Single and combined changes in a nanobody against a DUF3859 domain protein

The target was a DUF3859 domain-containing protein from Betaproteobacteria: MRYQALLQVVGFWLLASSCAEAAAPISPPTGAVVRYGLCAQRDRVSYTQPQSTAGYATTGLLQLSETTTDVPLRKGVGFGFVWKANNLPARPVVTYRVEHPSITRPDGVTLDHFEEDLQEDSVNGSIETIDCYILSEDHELVPGQWTLSVFFRGSLLAKKIFRVYESKL

The starting nanobody, numbered sequentially like the target, was: QVQLQESGGGLVQAGGSLRLSCKASGILISLYVMTWYRQAPGKERELVALINRHGRAATVDSVKGRFTISRDNVQNTVYLEMNNLKPEDTAVYYCNARNEVTLASYWGQGTQVTVSS

Here is the predicted structure of the unmutated complex.
Amino acid sequence: MRYQALLQVVGFWLLASSCAEAAAPISPPTGAVVRYGLCAQRDRVSYTQPQSTAGYATTGLLQLSETTTDVPLRKGVGFGFVWKANNLPARPVVTYRVEHPSITRPDGVTLDHFEEDLQEDSVNGSIETIDCYILSEDHELVPGQWTLSVFFRGSLLAKKIFRVYESKL
Amino acid sequence: QVQLQESGGGLVQAGGSLRLSCKASGILISLYVMTWYRQAPGKERELVALINRHGRAATVDSVKGRFTISRDNVQNTVYLEMNNLKPEDTAVYYCNARNEVTLASYWGQGTQVTVSS
């Protein structure tokens, strides 16, 4: 009986996958980074995100400060960008991807990236918003290249490469 | 003109519950980080809960498990569900909206919550 309901759930997936020709926008989605740099997060609160490199995530009030791709390796330092996109549906889900040097969490999981789906709200097909990564845990303090990217349905909207460096002298 | 109007405060016995609402006009809250703060007499305003544009929500540790922030972008309203209230939760509760791109920030006038022991 319950496995017959699973067949109906699979059927709903197929119907959703075969939703007739969710027509691509007349123009493809386009995007760009419009500002970037160090990023502060105020009024920080944590939420569960087991797939992230920190094993949790934080939310708060984001604000860009110094325009740079050179990021000091220090807990609490953030970096990211304001990005803009056009030709999006009204309530798009975008994928935020963080690629980084290999990091091993305290639970033994080793990661070199993670992704998070983000609900957005466009205005007349356009978005302009901020996304940042905050170095939150000691196990994340590994120098090297960090790449932040935003995708919509596999198409790149924004990308920026940062260098996290060990600050000496 | 942008306005944030809090409601739902009042007097409640310890262990009780309240639901605060913050109705916005003049902005679309879907474009804002929405935050609840509180201020007790003689103290500085402090963060209680935040919900970002993506619907990611969290509270400060002192109210974790008791308070829940949520948003209804269709009704242009943010909520704070407060359960198992304690006398220490007595404060004026303020709603804030901040656009992280433009840095625009708006405050409500506040609603009083009083928890009697």
């Amino acid at each position: 009986m319950r496995y017959q309901a699973l067949l109906q759930v699979v059927g709903f997936w197929l119907l959703a996958s075969s939703c007739a020709e969710a027509a691509a926008p007349i123009s493809p989605p386009t995007g760009a980074v419009v500002r970037y740099g160090l990023c502060a997060q105020r009024d920080r609160v944590s939420y569960t995100q087991p797939q992230s490199t920190a094993g949790y995530a934080t939310t708060g009030l984001l604000q860009l400060s110094e325009t740079t791709t050179d990021v000091p390796l220090r807990k609490g330092v953030g970096f990211g960008f304001v990005w803009k996109a056009n030709n999006l549906p009204a309530r798009p889900v975008v994928t935020y991807r963080v690629e980084h040097p290999s990091i091993t969490r305290p639970d033994g999981v080793t990661l070199d990236h993670f992704e998070e789906d983000l609900q957005e709200d466009s205005v007349n097909g356009s978005i302009e918003t901020i996304d940042c990564y905050i170095l939150s845990e000691d196990h994340e303090l590994v120098p090297g290249q960090w790449t932040l990217s935003v995708f919509f349905r596999g198409s790149l909207l924004a990308k920026k490469i940062f260098r996290v460096y060990e600050s000496k002298l | 003109q942008v306005q944030l109007q809090e409601s739902g405060g009042g007097l409640v016995q310890a262990g009780g519950s309240l639901r605060l609402s913050c109705k916005a006009s003049g902005i679309l809250i879907s474009l804002y980080v929405m935050t609840w703060y509180r201020q007790a007499p003689g103290k500085e305003r402090e963060l209680v809960a935040l919900i970002n544009r993506h619907g990611r929500a969290a509270t400060v540790d002192s109210v974790k498990g008791r308070f829940t922030i949520s948003r209804d972008n269709v009704q242009n309203t943010v909520y704070l569900e407060m359960n198992n209230l304690k006398p220490e939760d007595t404060a004026v509760y303020y709603c804030n909206a901040r656009n992280e791109v433009t840095l625009a920030s708006y405050w409500g006038q506040g609603t009083q919550v009083t928890v009697s022991s």

All structures and outcomes here were computed, and none was measured in a laboratory.

Following p.Leu50Tyr/p.Arg56Gly in CDR2, the complex was predicted to be far less stable. Tyr50 kept the leucine's packing on target Thr59, Gly60 and Leu61 and added a backbone hydrogen bond. Glycine, however, gave up the arginine's packing on target Tyr47, salt bridge with Glu116 and hydrogen bond to the Asp117 backbone. Framework packing on target Asp43 also disappeared. Either change could have been responsible, and the starting design remained the incumbent, the best so far.

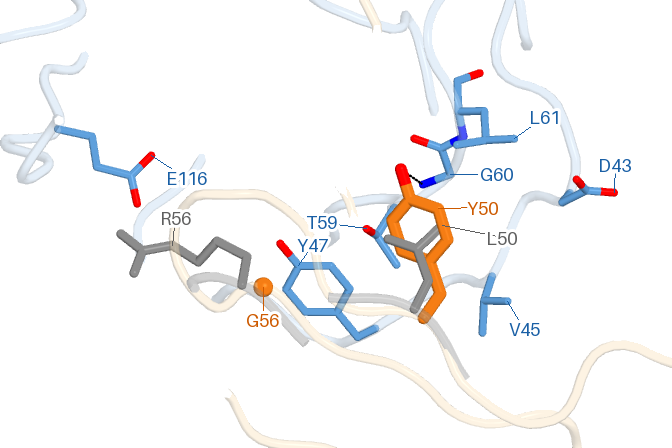
The p.Leu50Tyr/p.Arg56Gly sites near target Tyr47, Thr59, Leu61 and Glu116, with old side chains gray, new ones orange and target residues blue. Dashes in these pictures mark polar contacts in a single prediction; only those that persist from model to model count as bonds in the text.

With p.Arg53Tyr/p.Ala58Ser/p.Val101Leu, binding was predicted to be much poorer. In the incumbent, Arg53 paired with target Glu120 and hydrogen-bonded to Thr129, Ala58 rested on target Val45, and Val101 nestled against target Val82, Glu128 and Thr129. The variant could not be placed reliably on the target, so its new contacts were unknown. Tyrosine cannot form the salt bridge, but no single change could be blamed.

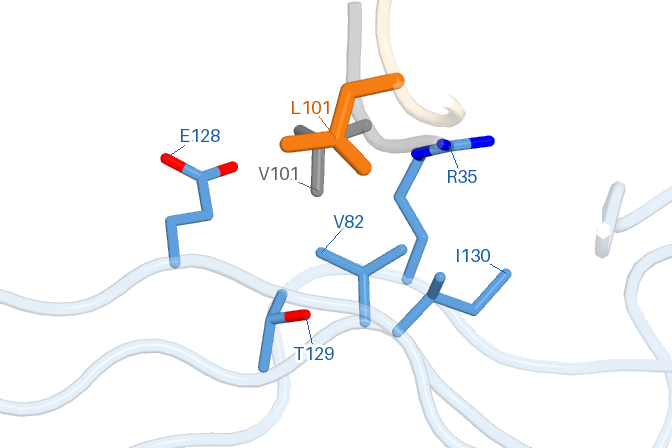
The p.Val101Leu site with target Arg35, Val82, Glu128 and Thr129.

Against the target, p.Leu50His was predicted to perform on par with the incumbent. Histidine preserved the leucine's contacts, reached target Val45 and Asp43, and hydrogen-bonded to the Asp43 backbone. Meanwhile, binder Tyr37 stopped packing on Asp43, and binder Asn52 lost its hydrogen bond to target Thr59. Gains and losses may have cancelled, and the change was not kept.

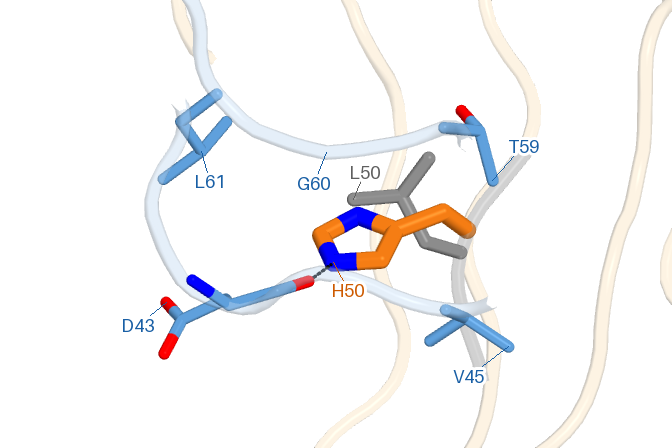
The p.Leu50His site with target Asp43, Val45, Thr59 and Leu61.

When introduced into CDR2, p.Ala58Phe/p.Thr59Tyr impaired predicted binding. Phe58 lay on target Val45 just as alanine had, while binder position 59 went from grazing Val45 to having no consistent contact. Framework Tyr37 lost both its packing and its hydrogen bond with target Asp43. The added bulk found no new partners and may have displaced existing ones.

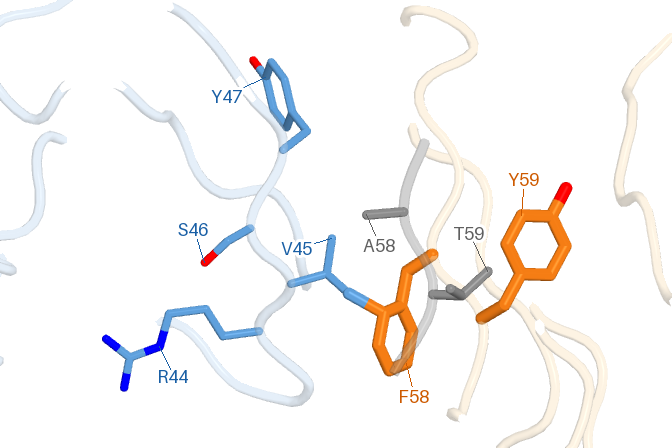
The p.Ala58Phe/p.Thr59Tyr sites near target Val45 and Tyr47.

Variant p.His54Arg behaved in the model as a binder equivalent to the incumbent. This CDR2 histidine had packed on target Leu118 and Glu120 and hydrogen-bonded to the Gln119 backbone. Arginine retained the Leu118 contact and formed salt bridges with Glu120 and Asp131, but dropped the backbone bond. Surface salt bridges often yield little because charged groups must shed water to pair, which may explain the tie. His54 stayed.

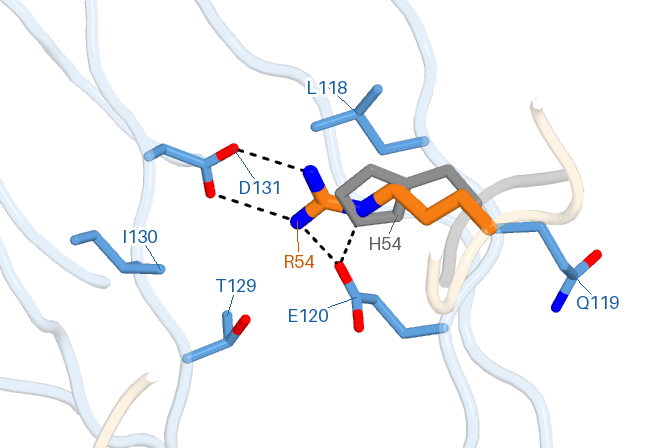
The p.His54Arg site with target Leu118, Gln119, Glu120 and Asp131.

The p.Leu50Phe variant lost predicted affinity. Of the leucine's partners, target Thr59, Gly60 and Leu61, phenylalanine held only Gly60. Binder Tyr37 no longer packed on target Asp43, and binder Arg98 lost its hydrogen bond to target Gln63. Together with the tyrosine and histidine variants, this suggested that a six-membered ring fitted poorly here, whereas a smaller, polar ring could be accommodated.

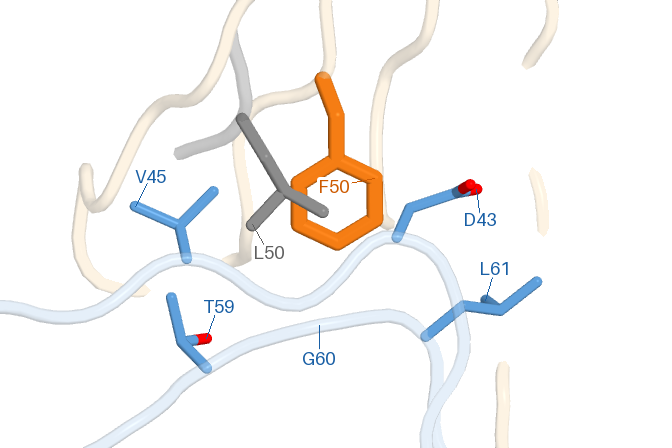
The p.Leu50Phe site with target Thr59, Gly60 and Leu61.

Following p.Asn99Tyr in CDR3, the complex was predicted to be more stable. Asparagine had made no lasting contact, whereas tyrosine hydrogen-bonded to the backbone of target Glu128, plausibly thanks to its longer reach. Nearby, binder Arg53 gained packing on target Thr129 and a bond to the Ile130 backbone, and binder Ser30 bonded to target Asp121. Some packing by binder Leu31, Tyr37 and Leu50 was lost, yet the variant became the incumbent.

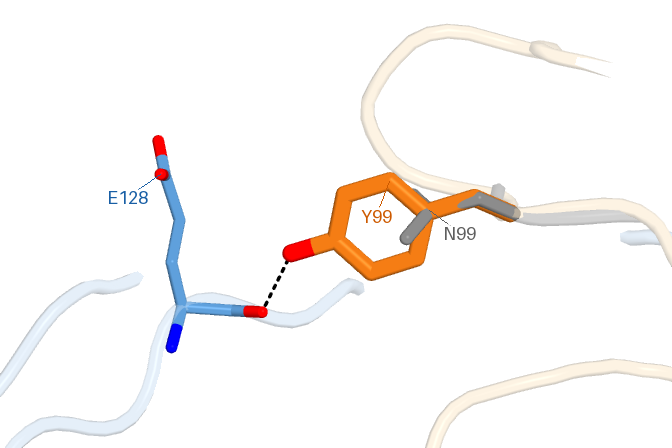
The p.Asn99Tyr site with target Glu128.

With p.Leu50His/p.Arg98Tyr/p.Glu100Ser added, binding was expected to be better. His50 kept the leucine's packing and again bonded to the target Asp43 backbone. In CDR3, Tyr98 gave up the arginine's salt bridge with target Asp43 but packed on both Leu61 and Leu62. It also bonded to the Leu62 backbone, as Glu100 had done before, while the smaller Ser100 still touched target Leu62 and Ile130. Uncharged side chains may suit this hydrophobic patch. His50 alone had been neutral in the starting design, which pointed toward the CDR3 pair without proving it. All three changes were carried forward.

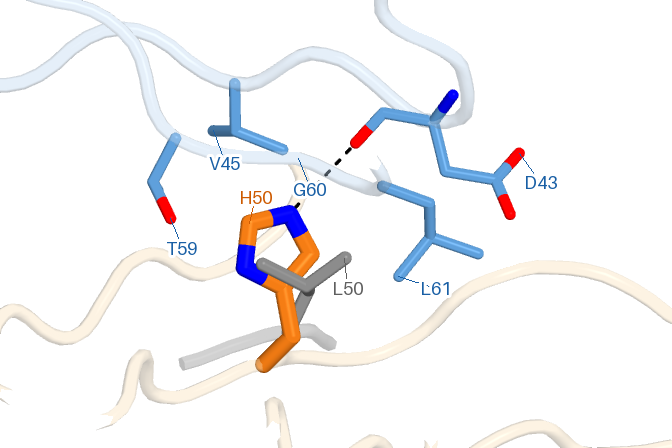
The p.Leu50His site with target Asp43, Thr59 and Gly60.

Against the target, p.Leu28Ile in CDR1 was computed to perform about as well as the incumbent. Both isomers merely brushed target Val123, so moving the side chain's branch point probably mattered little at this edge of the interface. Leu28 was retained.

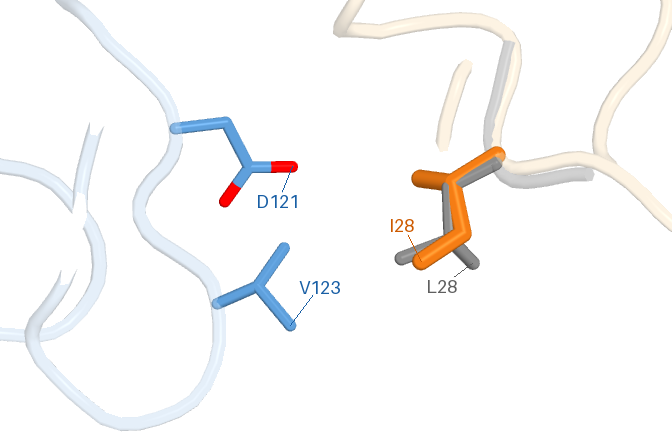
The p.Leu28Ile site near target Asp121 and Val123.

When introduced together, p.Leu28Gln/p.Tyr98His/p.Ser100Asn severely impaired predicted binding. Gln28 was as peripheral as leucine. His98 still touched target Leu61 but lost the tyrosine's packing and backbone bond at Leu62. Asn100 took over that bond and added Leu61 to the serine's contacts, without rescuing the variant. The loss of the larger ring at 98 was a plausible cause, although no variant isolated it.

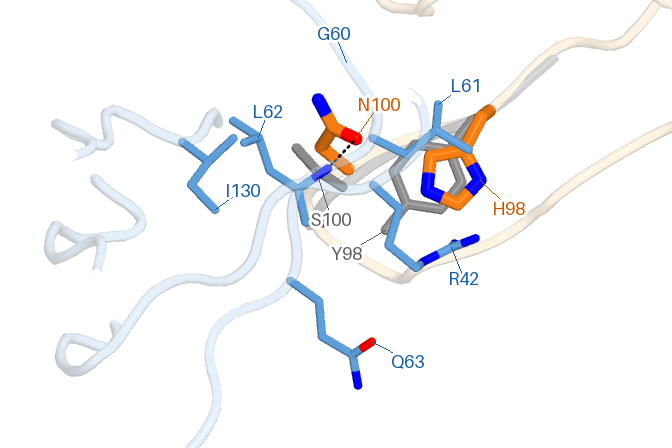
The p.Tyr98His/p.Ser100Asn sites with target Leu61, Leu62 and Ile130.

Variant p.Leu31Ile/p.Ala57Pro behaved as an improved binder in the prediction. In CDR1, Leu31 had lightly touched target Asp121 and Val123, and isoleucine only skimmed Asp121. In CDR2, Ala57 had grazed target Tyr47, and proline made no regular contact. The contacts did not explain the gain. Proline restricts the backbone and might have steadied the loop, but that was conjecture. Both changes entered the incumbent.

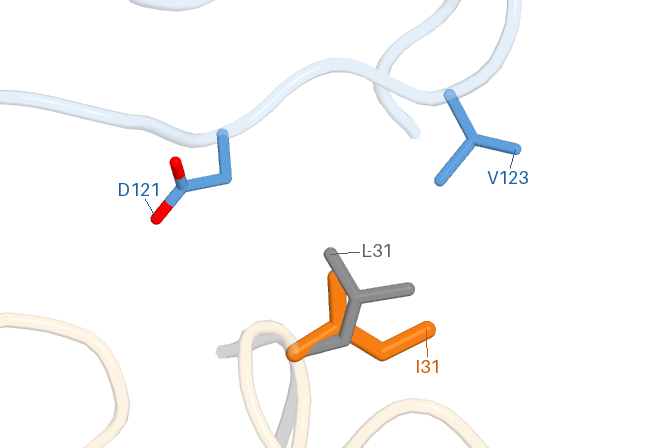
The p.Leu31Ile site near target Asp121 and Val123.

The p.Ile31Arg variant kept about the same predicted affinity. Unlike the marginal isoleucine, arginine packed on target Val123 and hydrogen-bonded to the Ser126 backbone. The cost of immobilizing a long, flexible side chain may have offset these contacts, and Ile31 stayed.

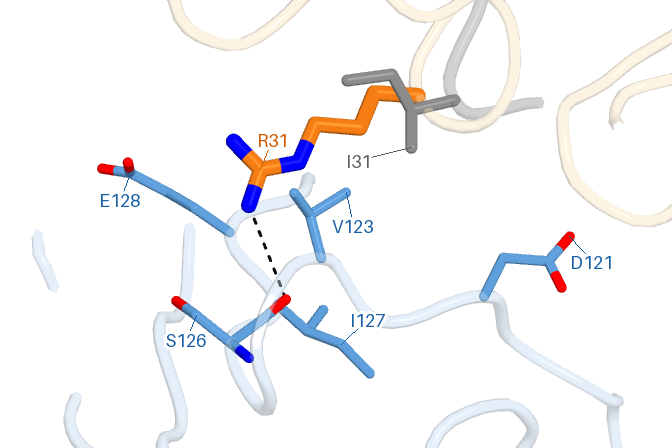
The p.Ile31Arg site with target Asp121, Val123 and Ser126.

Following p.Arg56Lys, the modelled complex was about equally stable. In this incumbent, Arg56 packed on target Tyr47 without its original salt bridge, and lysine did the same. Both offer a long aliphatic stem with a positive tip, which seemed sufficient beside the aromatic ring. The arginine was kept.

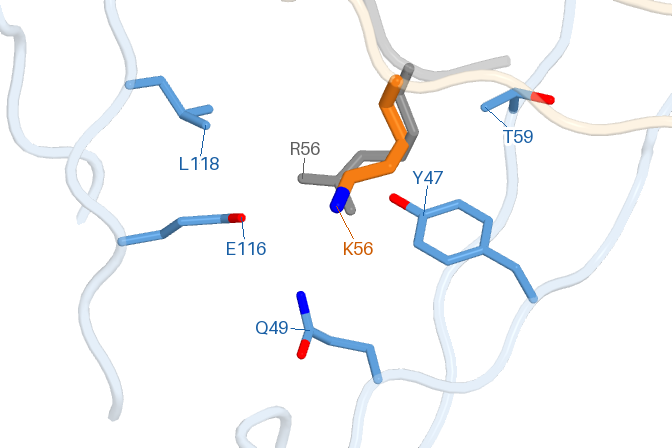
The p.Arg56Lys site with target Tyr47 and Glu116.

With p.Arg56Pro, binding was predicted to be poorer. Proline also packed on target Tyr47, but binder Arg53 lost its hydrogen bond to target Tyr96, and binder His54 lost its bond to Glu120. A rigid residue immediately before Pro57 may have distorted CDR2, so that the damage appeared at neighboring positions.

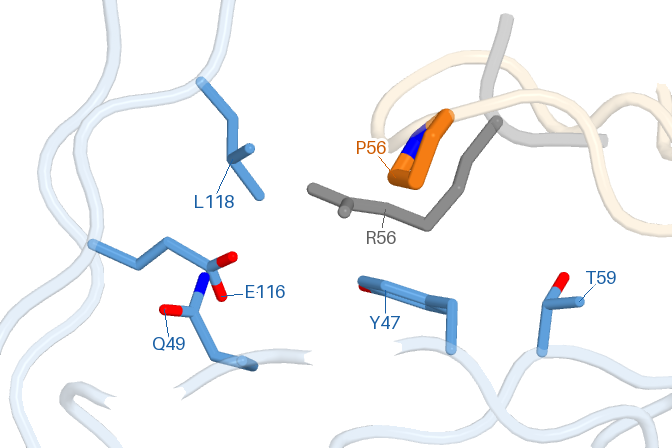
The p.Arg56Pro site with target Tyr47 and Thr59.

Against the target, p.Leu103Pro in CDR3 performed on par with the incumbent in the model. Proline packed on target Gln63 as leucine had, although binder Ser100 slipped off target Leu62. A compact nonpolar side chain appeared adequate here, but it offered no advantage and was not adopted.

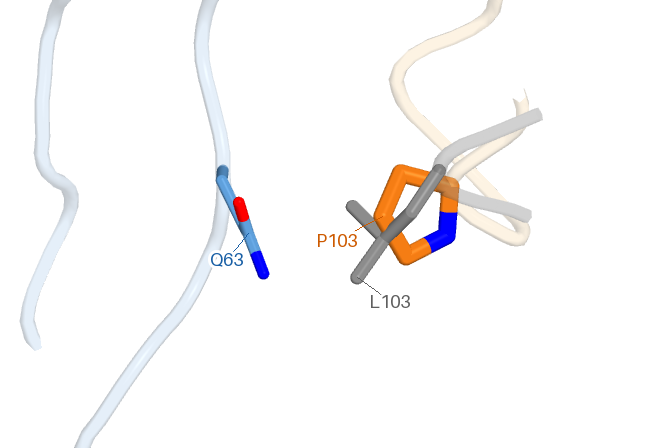
The p.Leu103Pro site with target Gln63.

When reintroduced into the current incumbent, p.His54Arg had no clear effect on predicted binding. Arginine kept the histidine's packing on target Leu118 and Glu120 and replaced its hydrogen bond to Glu120 with salt bridges to Glu120 and Asp131. Binder Arg53 traded its bonds to target Tyr96 and Thr129 for one to the Asp121 backbone. Binder Asn73 also bonded to Asp121, while Ser30 stopped packing on it. Contacts seemed to be redistributed without net gain, so His54 remained.

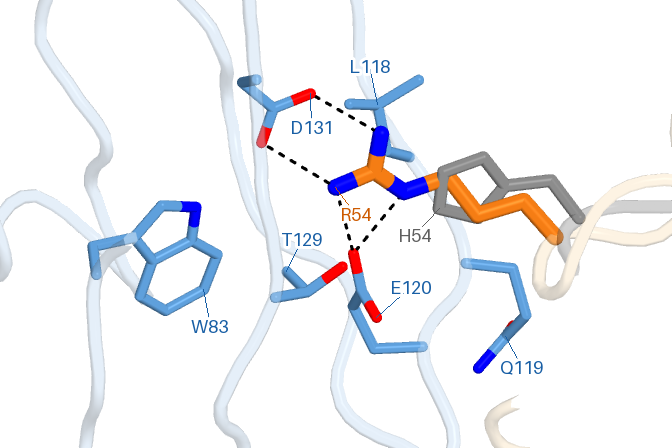
The p.His54Arg site with target Leu118, Glu120, Thr129 and Asp131.

The best design overall carried p.Leu31Ile/p.Leu50His/p.Ala57Pro/p.Arg98Tyr/p.Asn99Tyr/p.Glu100Ser. It had a confidently modelled interface and was predicted to bind far better than the start: QVQLQESGGGLVQAGGSLRLSCKASGILISIYVMTWYRQAPGKERELVAHINRHGRPATVDSVKGRFTISRDNVQNTVYLEMNNLKPEDTAVYYCNAYYSVTLASYWGQGTQVTVSS

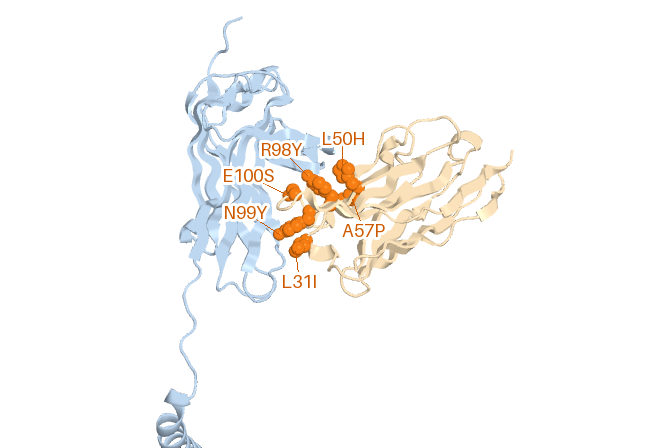
The final complex, with the target pale blue, the binder pale orange and side chains differing from the start as orange spheres.

For this target, the predictions favored an uncharged stretch at binder positions 98 to 101. Tyr98 covered target Leu61 and Leu62, a small Ser100 sat against Leu62 and Ile130, and Val101 packed on Val82, Glu128 and Thr129 while its backbone bonded to Arg35. Tyr99, reaching the target Glu128 backbone, was the only change shown to help on its own.

In CDR2, the predictions favored histidine or leucine at 50, against target Thr59 and Gly60, and arginine or lysine at 56, against Tyr47. Arg53 and either histidine or arginine at 54 complemented the acidic target Glu120, while Ala58 on target Val45 and framework Tyr37 and Leu47 on target Asp43 completed the interface. Ile31 and Pro57 helped as a pair, for unclear reasons, and positions 28, 31 and 103 each tolerated a substitution.

The predictions argued against phenylalanine at 50 and proline at 56. Less certainly, because they were seen only in combinations, they also disfavored tyrosine at 50, glycine at 56, aromatic bulk at 58 and 59, histidine at 98 with asparagine at 100, and replacing Arg53, Ala58 and Val101 together.